# Side-chain changes in a nanobody against a Clostridium DUF3783 domain-containing protein

The site on this Clostridium DUF3783 domain-containing protein posed a mixed chemical problem. Hydrophobic side chains and an exposed strand backbone lay among charged helical residues, so a binder had to cover nonpolar surface without stranding polar groups. All structures and binding effects described here were computed, and only experiments could confirm them.

Target sequence: MLNNQKTVLVYGFSQEQSSVLNSDKYDTVIVSKEMINMKLKDIIDGLRFETFESNSSKEQVVVFNNFTDEELKIMLSIIKGISPNAIKAVVTPTSINWSFKYLVEHLVEEREWYKANAKK

Starting nanobody sequence: QVQLVESGGGLVQAGGSLRLSCAASERTFHIVAMGWFRQAPGKEREFVAAIDLFDGSTDYADSVKGRFTISRDNNKNTISLQMNSLKPEDTAVYYCAAAGLFLGDDLDLRYPHWGQGTQVTVSS

Computed backbone of the complex, before any changes:
């Protein structure tokens, strides 16, 4: 079930890059390498665990929860200015129950599809 | 490799009906919604209809409400568009589109994955 809180999950950004995304209009959560095996729902709900992880992703990833399309357009423009190659995604009813690591694995797969099938 | 494959286009008289279909040929990413866009000659692509594959909710452009119905088959990666009471202004190439978890470019925000399109021509 999607959480109603507007939340931006940020992974792999420098502190300087991440600070550009801070706002009173939504929560910004920095996902650390130690949190990568946490479920999205737990991260959004404010839980912070260190999990055991031998591998971490080198991707820069931004994930939006409960944003409208108009809000997303604004956020994507900002992210283009700080990290144009970052993976951008939304939380869905299915993915909210995934670990952040599992989500990133699916996003990498989908990005490769997007690049191979670029819109005409 | 996954492709979106449209079928069912053709030539029909005004007032007639057509049924379009779209399927992913093989699933390789998590699809959360599918829909239809159309483009008439010399015009920009416009939204027609979409269906959320989890809860089945639908959305329609005002120009097609009451005439077009989007539905999904029991195979959750297959959708159809029933087009009734067709008008010459419905003439366009109709594109199947899919939304995954990934957000595309600004212009393609929710539906970064598209098929090749199928021609629908409505004669007066």
């Amino acid at each position: 079930m999607l959480n109603n809180q507007k939340t931006v999950l940020v992974y792999g950004f420098s502190q300087e890059q991440s600070s550009v995304l801070n706002s009173d209009k939504y929560d910004t959560v920095i996902v650390s390498k130690e949190m990568i095996n946490m479920k999205l729902k737990d991260i959004i709900d404010g839980l912070r665990f260190e999990t055991f992880e031998s591998n971490s992703s080198k991707e820069q990833v931004v994930v939006f929860n409960n944003f409208t399309d108009e809000e997303l357009k604004i956020m994507l423009s900002i992210i283009k200015g700080i990290s144009p190659n970052a993976i951008k995604a939304v939380v869905t009813p299915t993915s909210i129950n995934w670990s952040f690591k599992y989500l990133v694995e699916h996003l990498v797969e989908e990005r490769e599809w997007y690049k191979a099938n670029a819109k005409k | 490799q996954v492709q979106l494959v449209e079928s069912g286009g053709g030539l029909v008289q005004a007032g007639g009906s057509l049924r379009l279909s779209c399927a992913a040929s093989e699933r390789t990413f998590h699809i959360v919604a599918m829909g239809w866009f159309r483009q008439a000659p010399g015009k920009e692509r416009e939204f027609v209809a979409a269906i959320d594959l989890f809860d089945g909710s639908t959305d329609y452009a005002d120009s097609v409400k009451g005439r077009f119905t989007i539905s999904r088959d029991n195979n959750k990666n297959t959708i159809s568009l029933q087009m009734n009471s067709l008008k010459p202004e419905d003439t366009a190439v109709y594109y199947c589109a899919a939304a995954g978890l990934f957000l595309g470019d600004d212009l393609d925000l929710r539906y970064p994955h598209w098929g090749q399109g199928t021609q629908v021509t409505v004669s007066s």

Numbering ran sequentially along each chain, without an antibody numbering scheme, and every change was in the binder. Initially, its CDR3 residues Leu101 and Leu103 made backbone hydrogen bonds to target Val90 and Lys88, respectively, while CDR1 and CDR2 touched neighbouring surface. Each mutant was compared with the baseline, the best design up to that point, beginning with this nanobody.

## Phe29Ser + Asp108Ser

This mutant scored below the baseline and could not be placed reliably. Phe29 in CDR1 had rested on target Glu110 and Trp113, whereas Asp108 in CDR3 only grazed target Tyr114. Losing the ring may have mattered, but the changes were not separated.

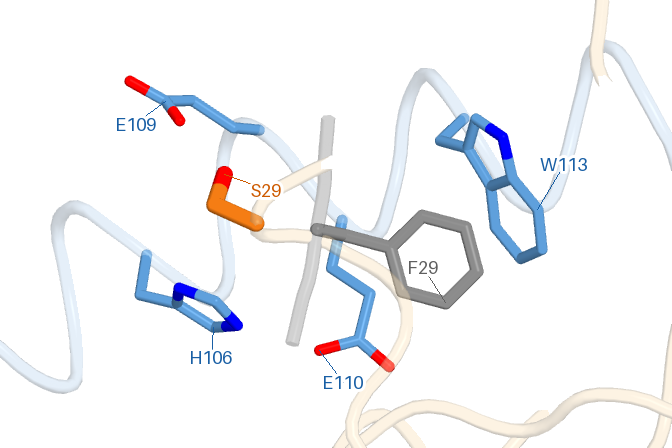
Phe29Ser near target Glu110 and Trp113, with the old side chain gray, the new one orange and target residues blue. Each close-up shows one of several predicted models, with close polar atoms joined by dashes; some don't hold up in repeat predictions, and the text doesn't count them.

## Arg110Thr + Tyr111Val

These CDR3 changes scored far below the baseline, leaving the binding mode uncertain. Arg110 had lain against target Asp69, whose charge a short, neutral threonine could not balance. Tyr111 had no persistent target contact, although it might have supported the loop.

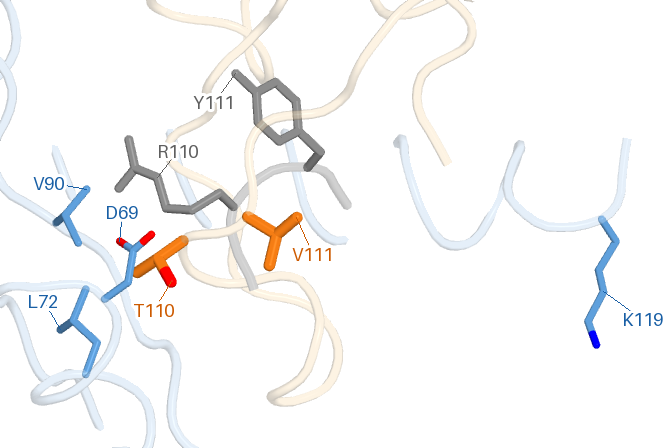
Arg110Thr + Tyr111Val with target Asp69, Leu72, Val90 and Lys119.

## Thr28His + Phe54Leu

The pair scored below the baseline, and no dependable complex emerged. Thr28 in CDR1 had merely brushed target Glu109 and Trp113. Phe54 in CDR2 had covered target Pro93, and aromatic faces often pack well on proline, which leucine might have imitated poorly.

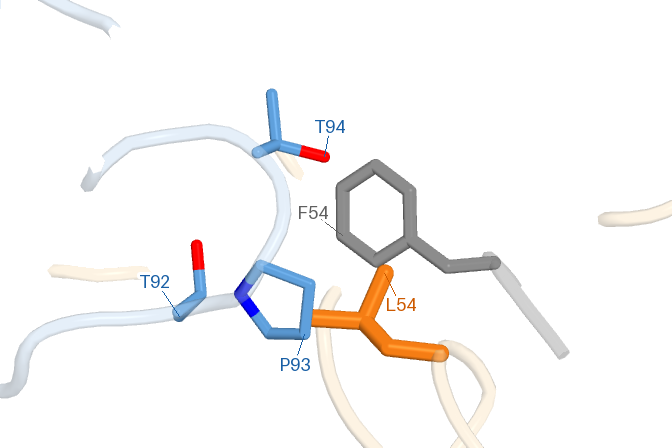
Phe54Leu beside target Thr92, Pro93 and Thr94.

## Leu101His + Gly104Met

The score fell below the baseline, again with an unresolved placement. Leu101 had contacted target Thr92 and Trp98 while its backbone bonded to target Val90 and Glu110. Polar histidine may have suited this position badly, or methionine may have crowded the loop where Gly104 had skimmed target Leu76 and Tyr114.

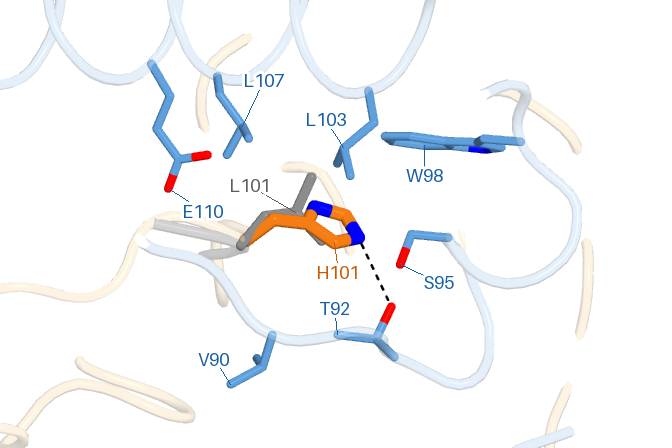
Leu101His among target Val90, Thr92, Trp98 and Glu110.

## Gly104Pro + Pro112Phe

This CDR3 mutant scored far above the baseline and replaced it. Pro104 settled against target Tyr114, which glycine had hardly reached. Phe112 retained the old proline's contact with that tyrosine and extended onto target Glu110 and Trp113. Binder Asp105 also reached target Lys80, although some contacts disappeared, including that of binder Val2 with target Trp113. Broader aromatic coverage and a stiffer loop were both plausible contributors.

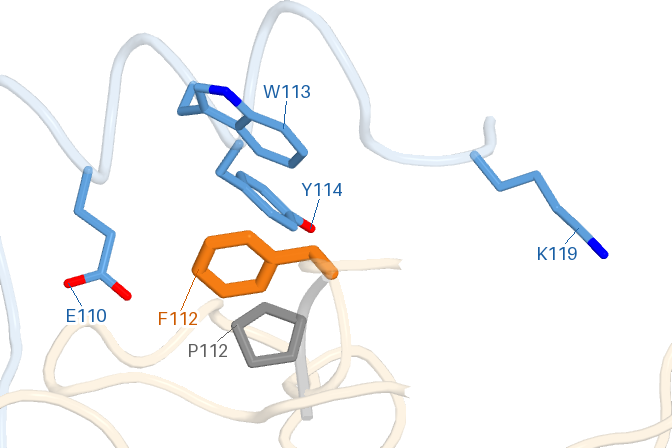
Pro112Phe beside target Glu110, Trp113 and Tyr114.

## Phe102Ile + Leu107Tyr

Together, these CDR3 changes scored below the new baseline. Ile102 reached target Leu107 but gave up the ring's contact with target Tyr114, which binder Pro104 also lost. Tyr107 added a hydrogen bond to target Asp69, while binder Arg110 lost its salt bridge to the same residue. The new bond apparently did not repay these losses.

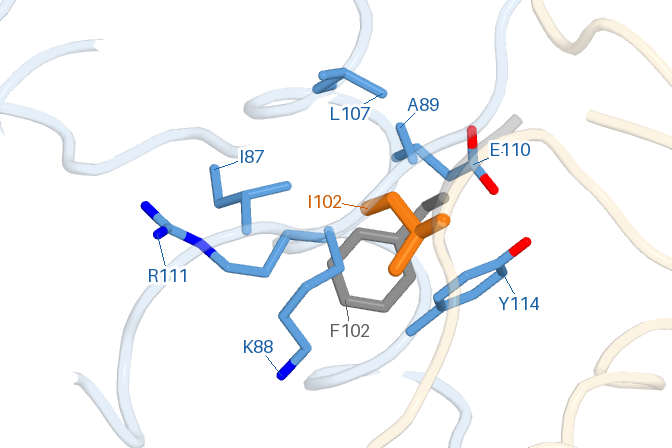
Phe102Ile among target Ile87, Leu107, Arg111 and Tyr114.

## Leu101Pro + Phe112Leu

The result was a score far below the baseline. Pro101 kept a backbone bond to target Val90 but left target Thr92, Ser95 and Trp98. It also lost the bond to target Glu110, consistent with proline's lack of an amide hydrogen. Leu112 gained a backbone bond to target Trp113 but packed only on target Tyr114, so coverage shrank at both positions.

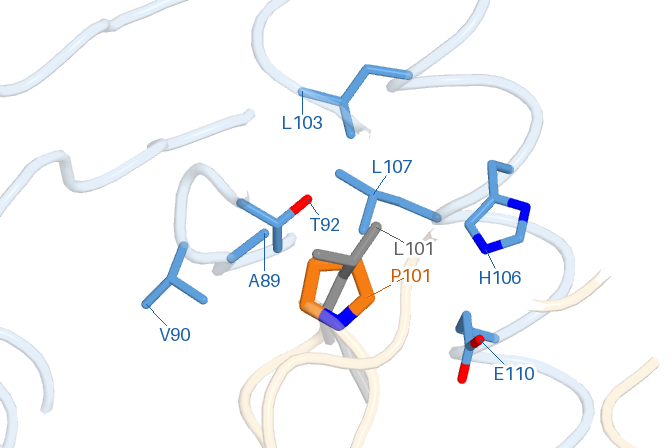
Leu101Pro near target Val90, Thr92 and Glu110.

## Phe102Ile + Leu103Asp

This combination scored far below the baseline and yielded no trustworthy arrangement. Binder Leu103 had occupied a hydrophobic patch including target Phe64, Leu72, Leu76 and Val90. Burying a carboxylate there would probably have been costly, although the Phe102 ring was removed too.

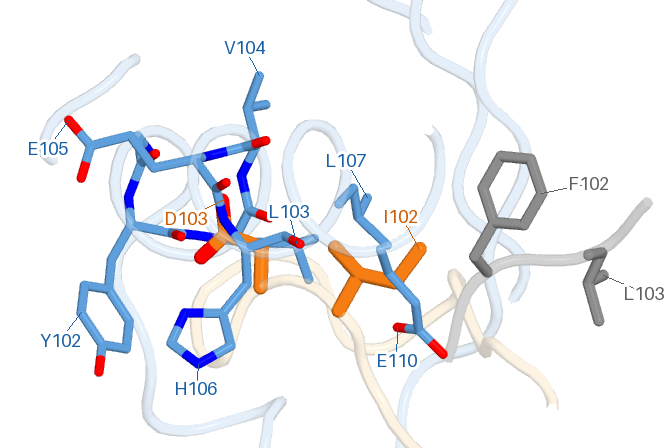
Phe102Ile + Leu103Asp laid onto the earlier design's pose, with target residues including Leu103, His106, Leu107 and Glu110.

## Phe54Ile + Phe102Leu

Replacing both rings gave a score below the baseline. Ile54 still met target Thr92 and Pro93, and Leu102 traded target Ile87 for target Leu107. Nearby, binder Leu101 lost its backbone bond to target Val90 and binder Pro104 left target Tyr114, suggesting that CDR3 sat less snugly.

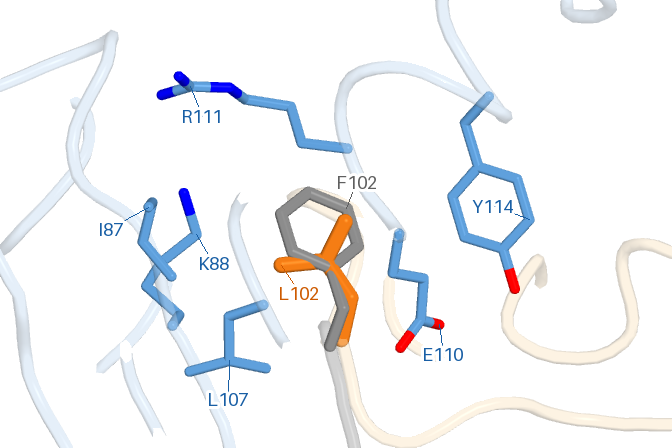
Phe102Leu with target Ile87, Leu107, Arg111 and Tyr114.

## Phe29Tyr + Leu109Gln

The mutant scored about level with the baseline, which was retained. By this stage, Phe29 only grazed target Thr94, and Tyr29 found no lasting partner. In CDR3, Leu109 and its replacement both just skirted target Tyr114. Such peripheral positions seemed to tolerate added polarity.

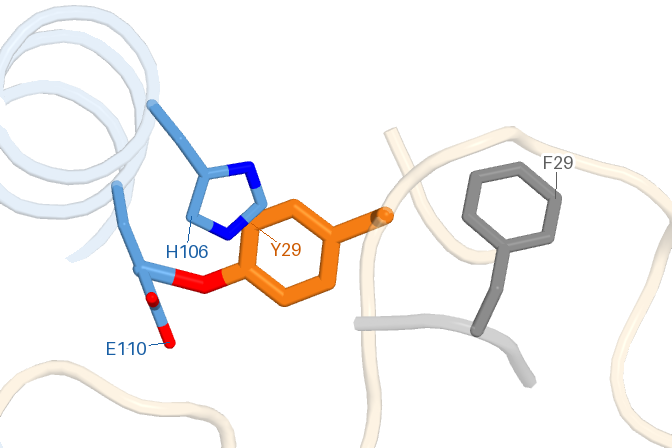
Phe29Tyr near target His106 and Glu110, with the old binder laid onto the new pose.

## Phe54Leu + Asp108Trp

These changes scored far below the baseline. Leu54 kept target Thr92 and Pro93, and Trp108, like the aspartate, scarcely reached target Lys73. Elsewhere, binder Arg110 lost its salt bridge to target Asp69, and binder Phe112 left target Glu110. Contacts at the changed positions did not explain so large a drop.

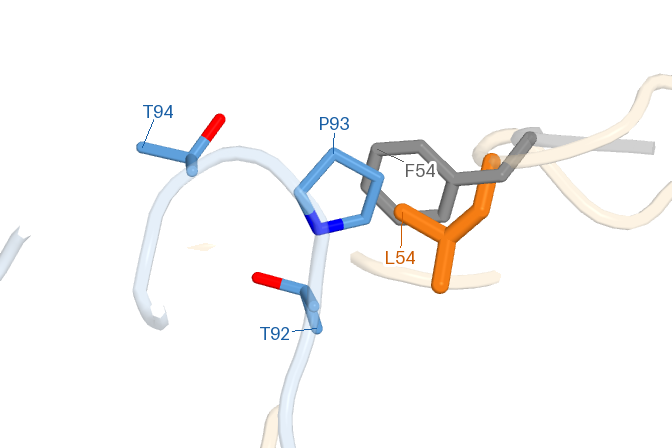
Phe54Leu against target Thr92, Pro93 and Thr94.

## Gly100Ser + Leu101Ile

Scoring above the baseline, this CDR3 pair was carried forward. Ser100 hydrogen-bonded to target Glu110, which glycine had only brushed, while the backbone bonds from binder positions 101 and 102 to that glutamate disappeared. Ile101 preserved the strand pairing and target Trp98 contact, exchanging target Thr92 and Ser95 for target Val90 and Leu107. The hydroxyl partner and the more hydrophobic packing may each have helped.

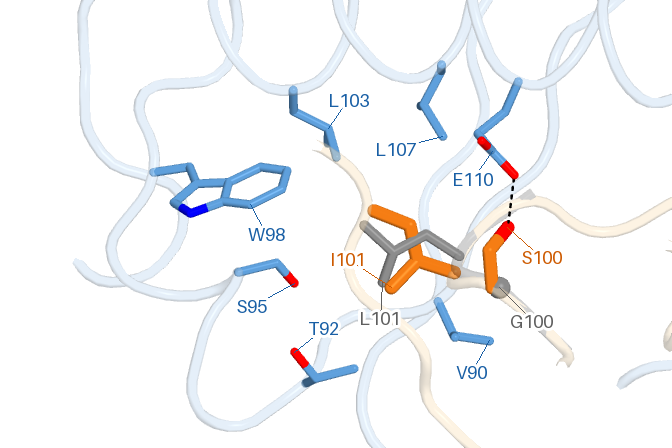
Gly100Ser + Leu101Ile among target Val90, Trp98, Leu107 and Glu110.

## Phe29Glu + Phe102Trp

This mutant scored above the baseline and succeeded it. Glu29 lay against target Trp98, whereas phenylalanine had only skimmed target His106, and binder Arg27 gained a salt bridge to target Glu109. Trp102 left target Ile87 but kept target Leu107, Glu110, Arg111 and Tyr114. Its broader ring may have covered this helical surface better, though the CDR1 gains offered another explanation.

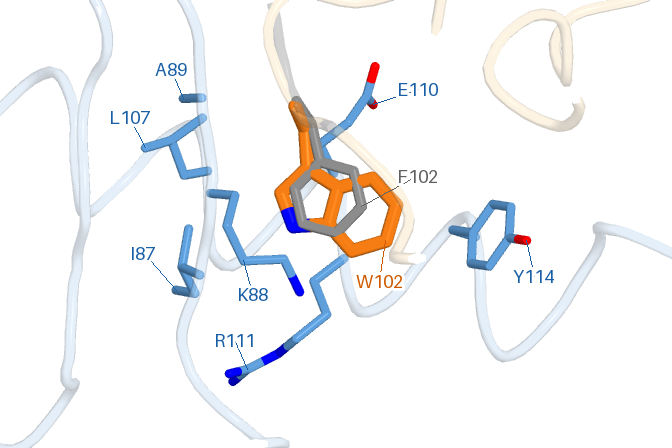
Phe102Trp beside target Leu107, Glu110, Arg111 and Tyr114.

## Phe54Thr + Ile101Val

Shortening both side chains produced a score far below the baseline. Thr54 no longer reached target Thr94. Val101 held the backbone bond but lost isoleucine's packing on target Val90, Trp98 and Leu107, suggesting that strand pairing needed side-chain support.

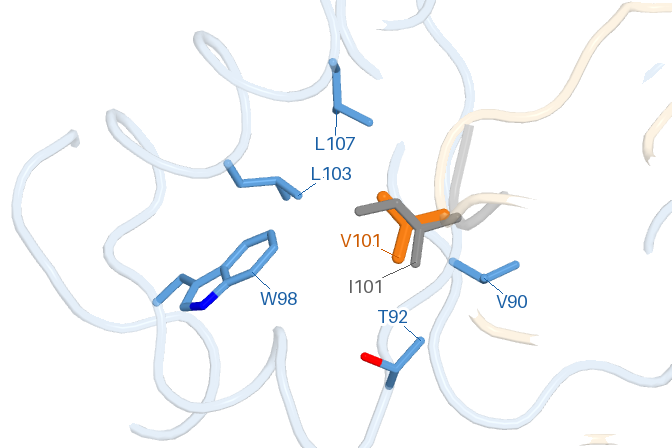
Ile101Val near target Val90, Trp98 and Leu107.

## Phe54Leu + Ser100Asn

The mutant scored below the baseline. Asn100 preserved the hydrogen bond to target Glu110, but binder Phe112 and His113 lost their contacts with that residue. Leu54 kept target Thr92 while leaving Pro93 and Thr94. Either the smaller CDR2 footprint or the disturbance around the glutamate could have been responsible.

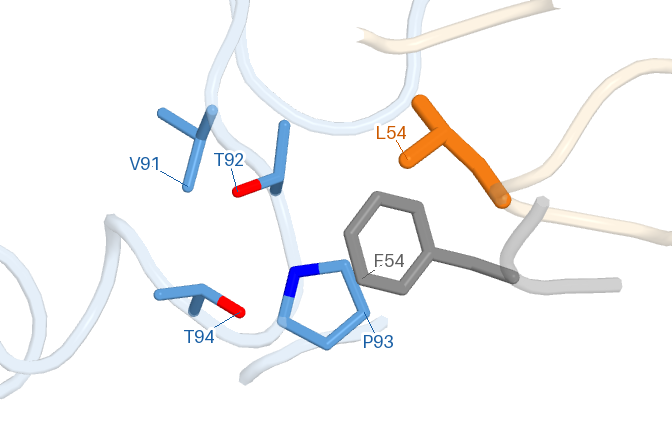
Phe54Leu beside target Thr92, Pro93 and Thr94.

## Glu29Ser + Phe54Tyr

A score below the baseline followed these changes. Ser29 touched target Thr94 and Trp98, and Tyr54 retained target Thr92 and Pro93 while hydrogen-bonding to Thr94. However, binder Arg27 lost its salt bridge to target Glu109. That loss may have outweighed the new bond, but the cause remained unclear.

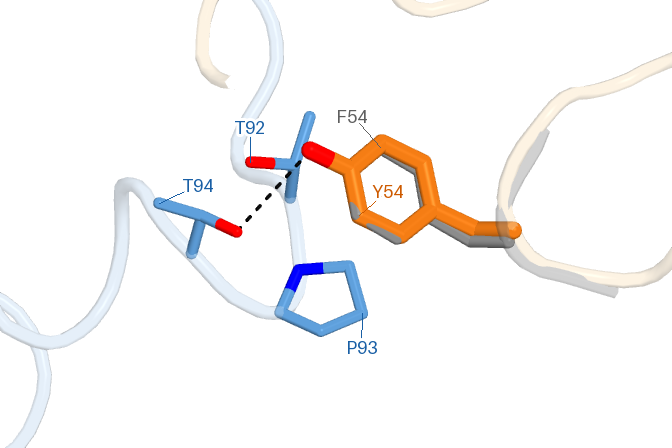
Phe54Tyr with target Thr92, Pro93 and Thr94.

## The resulting design

The best design carried Phe29Glu + Gly100Ser + Leu101Ile + Phe102Trp + Gly104Pro + Pro112Phe. It scored far above the starting nanobody, with a confidently predicted interface.

Final sequence: QVQLVESGGGLVQAGGSLRLSCAASERTEHIVAMGWFRQAPGKEREFVAAIDLFDGSTDYADSVKGRFTISRDNNKNTISLQMNSLKPEDTAVYYCAAASIWLPDDLDLRYFHWGQGTQVTVSS

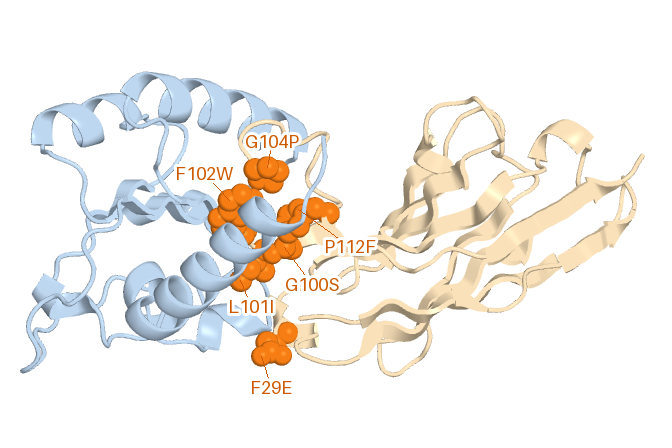
The whole final complex, with the target pale blue, the binder pale orange and the changed side chains as orange spheres.

## What the predictions favored at this site

The predictions favored a CDR3 paired through its backbone with target Lys88 and Val90 and supported by hydrophobic side chains: Ile101 toward target Trp98 and Leu107, and Leu103 toward target Leu72 and Leu76. Binder Trp102, Pro104 and Phe112 supplied rings around target Tyr114, while binder Phe54 covered the target loop from Thr92 to Thr94. Polar partners completed the interface, with binder Ser100 at target Glu110, Arg110 at target Asp69, Asp105 at target Lys88, and Arg27, near Glu29, at target Glu109.

Binder changes to avoid, according to these predictions, included charge at 103, histidine, proline or valine at 101, aliphatic residues at 102 or 112, loss of Arg110, and every tested replacement of Phe54. Because changes always came in pairs, these preferences for individual positions remained inferences.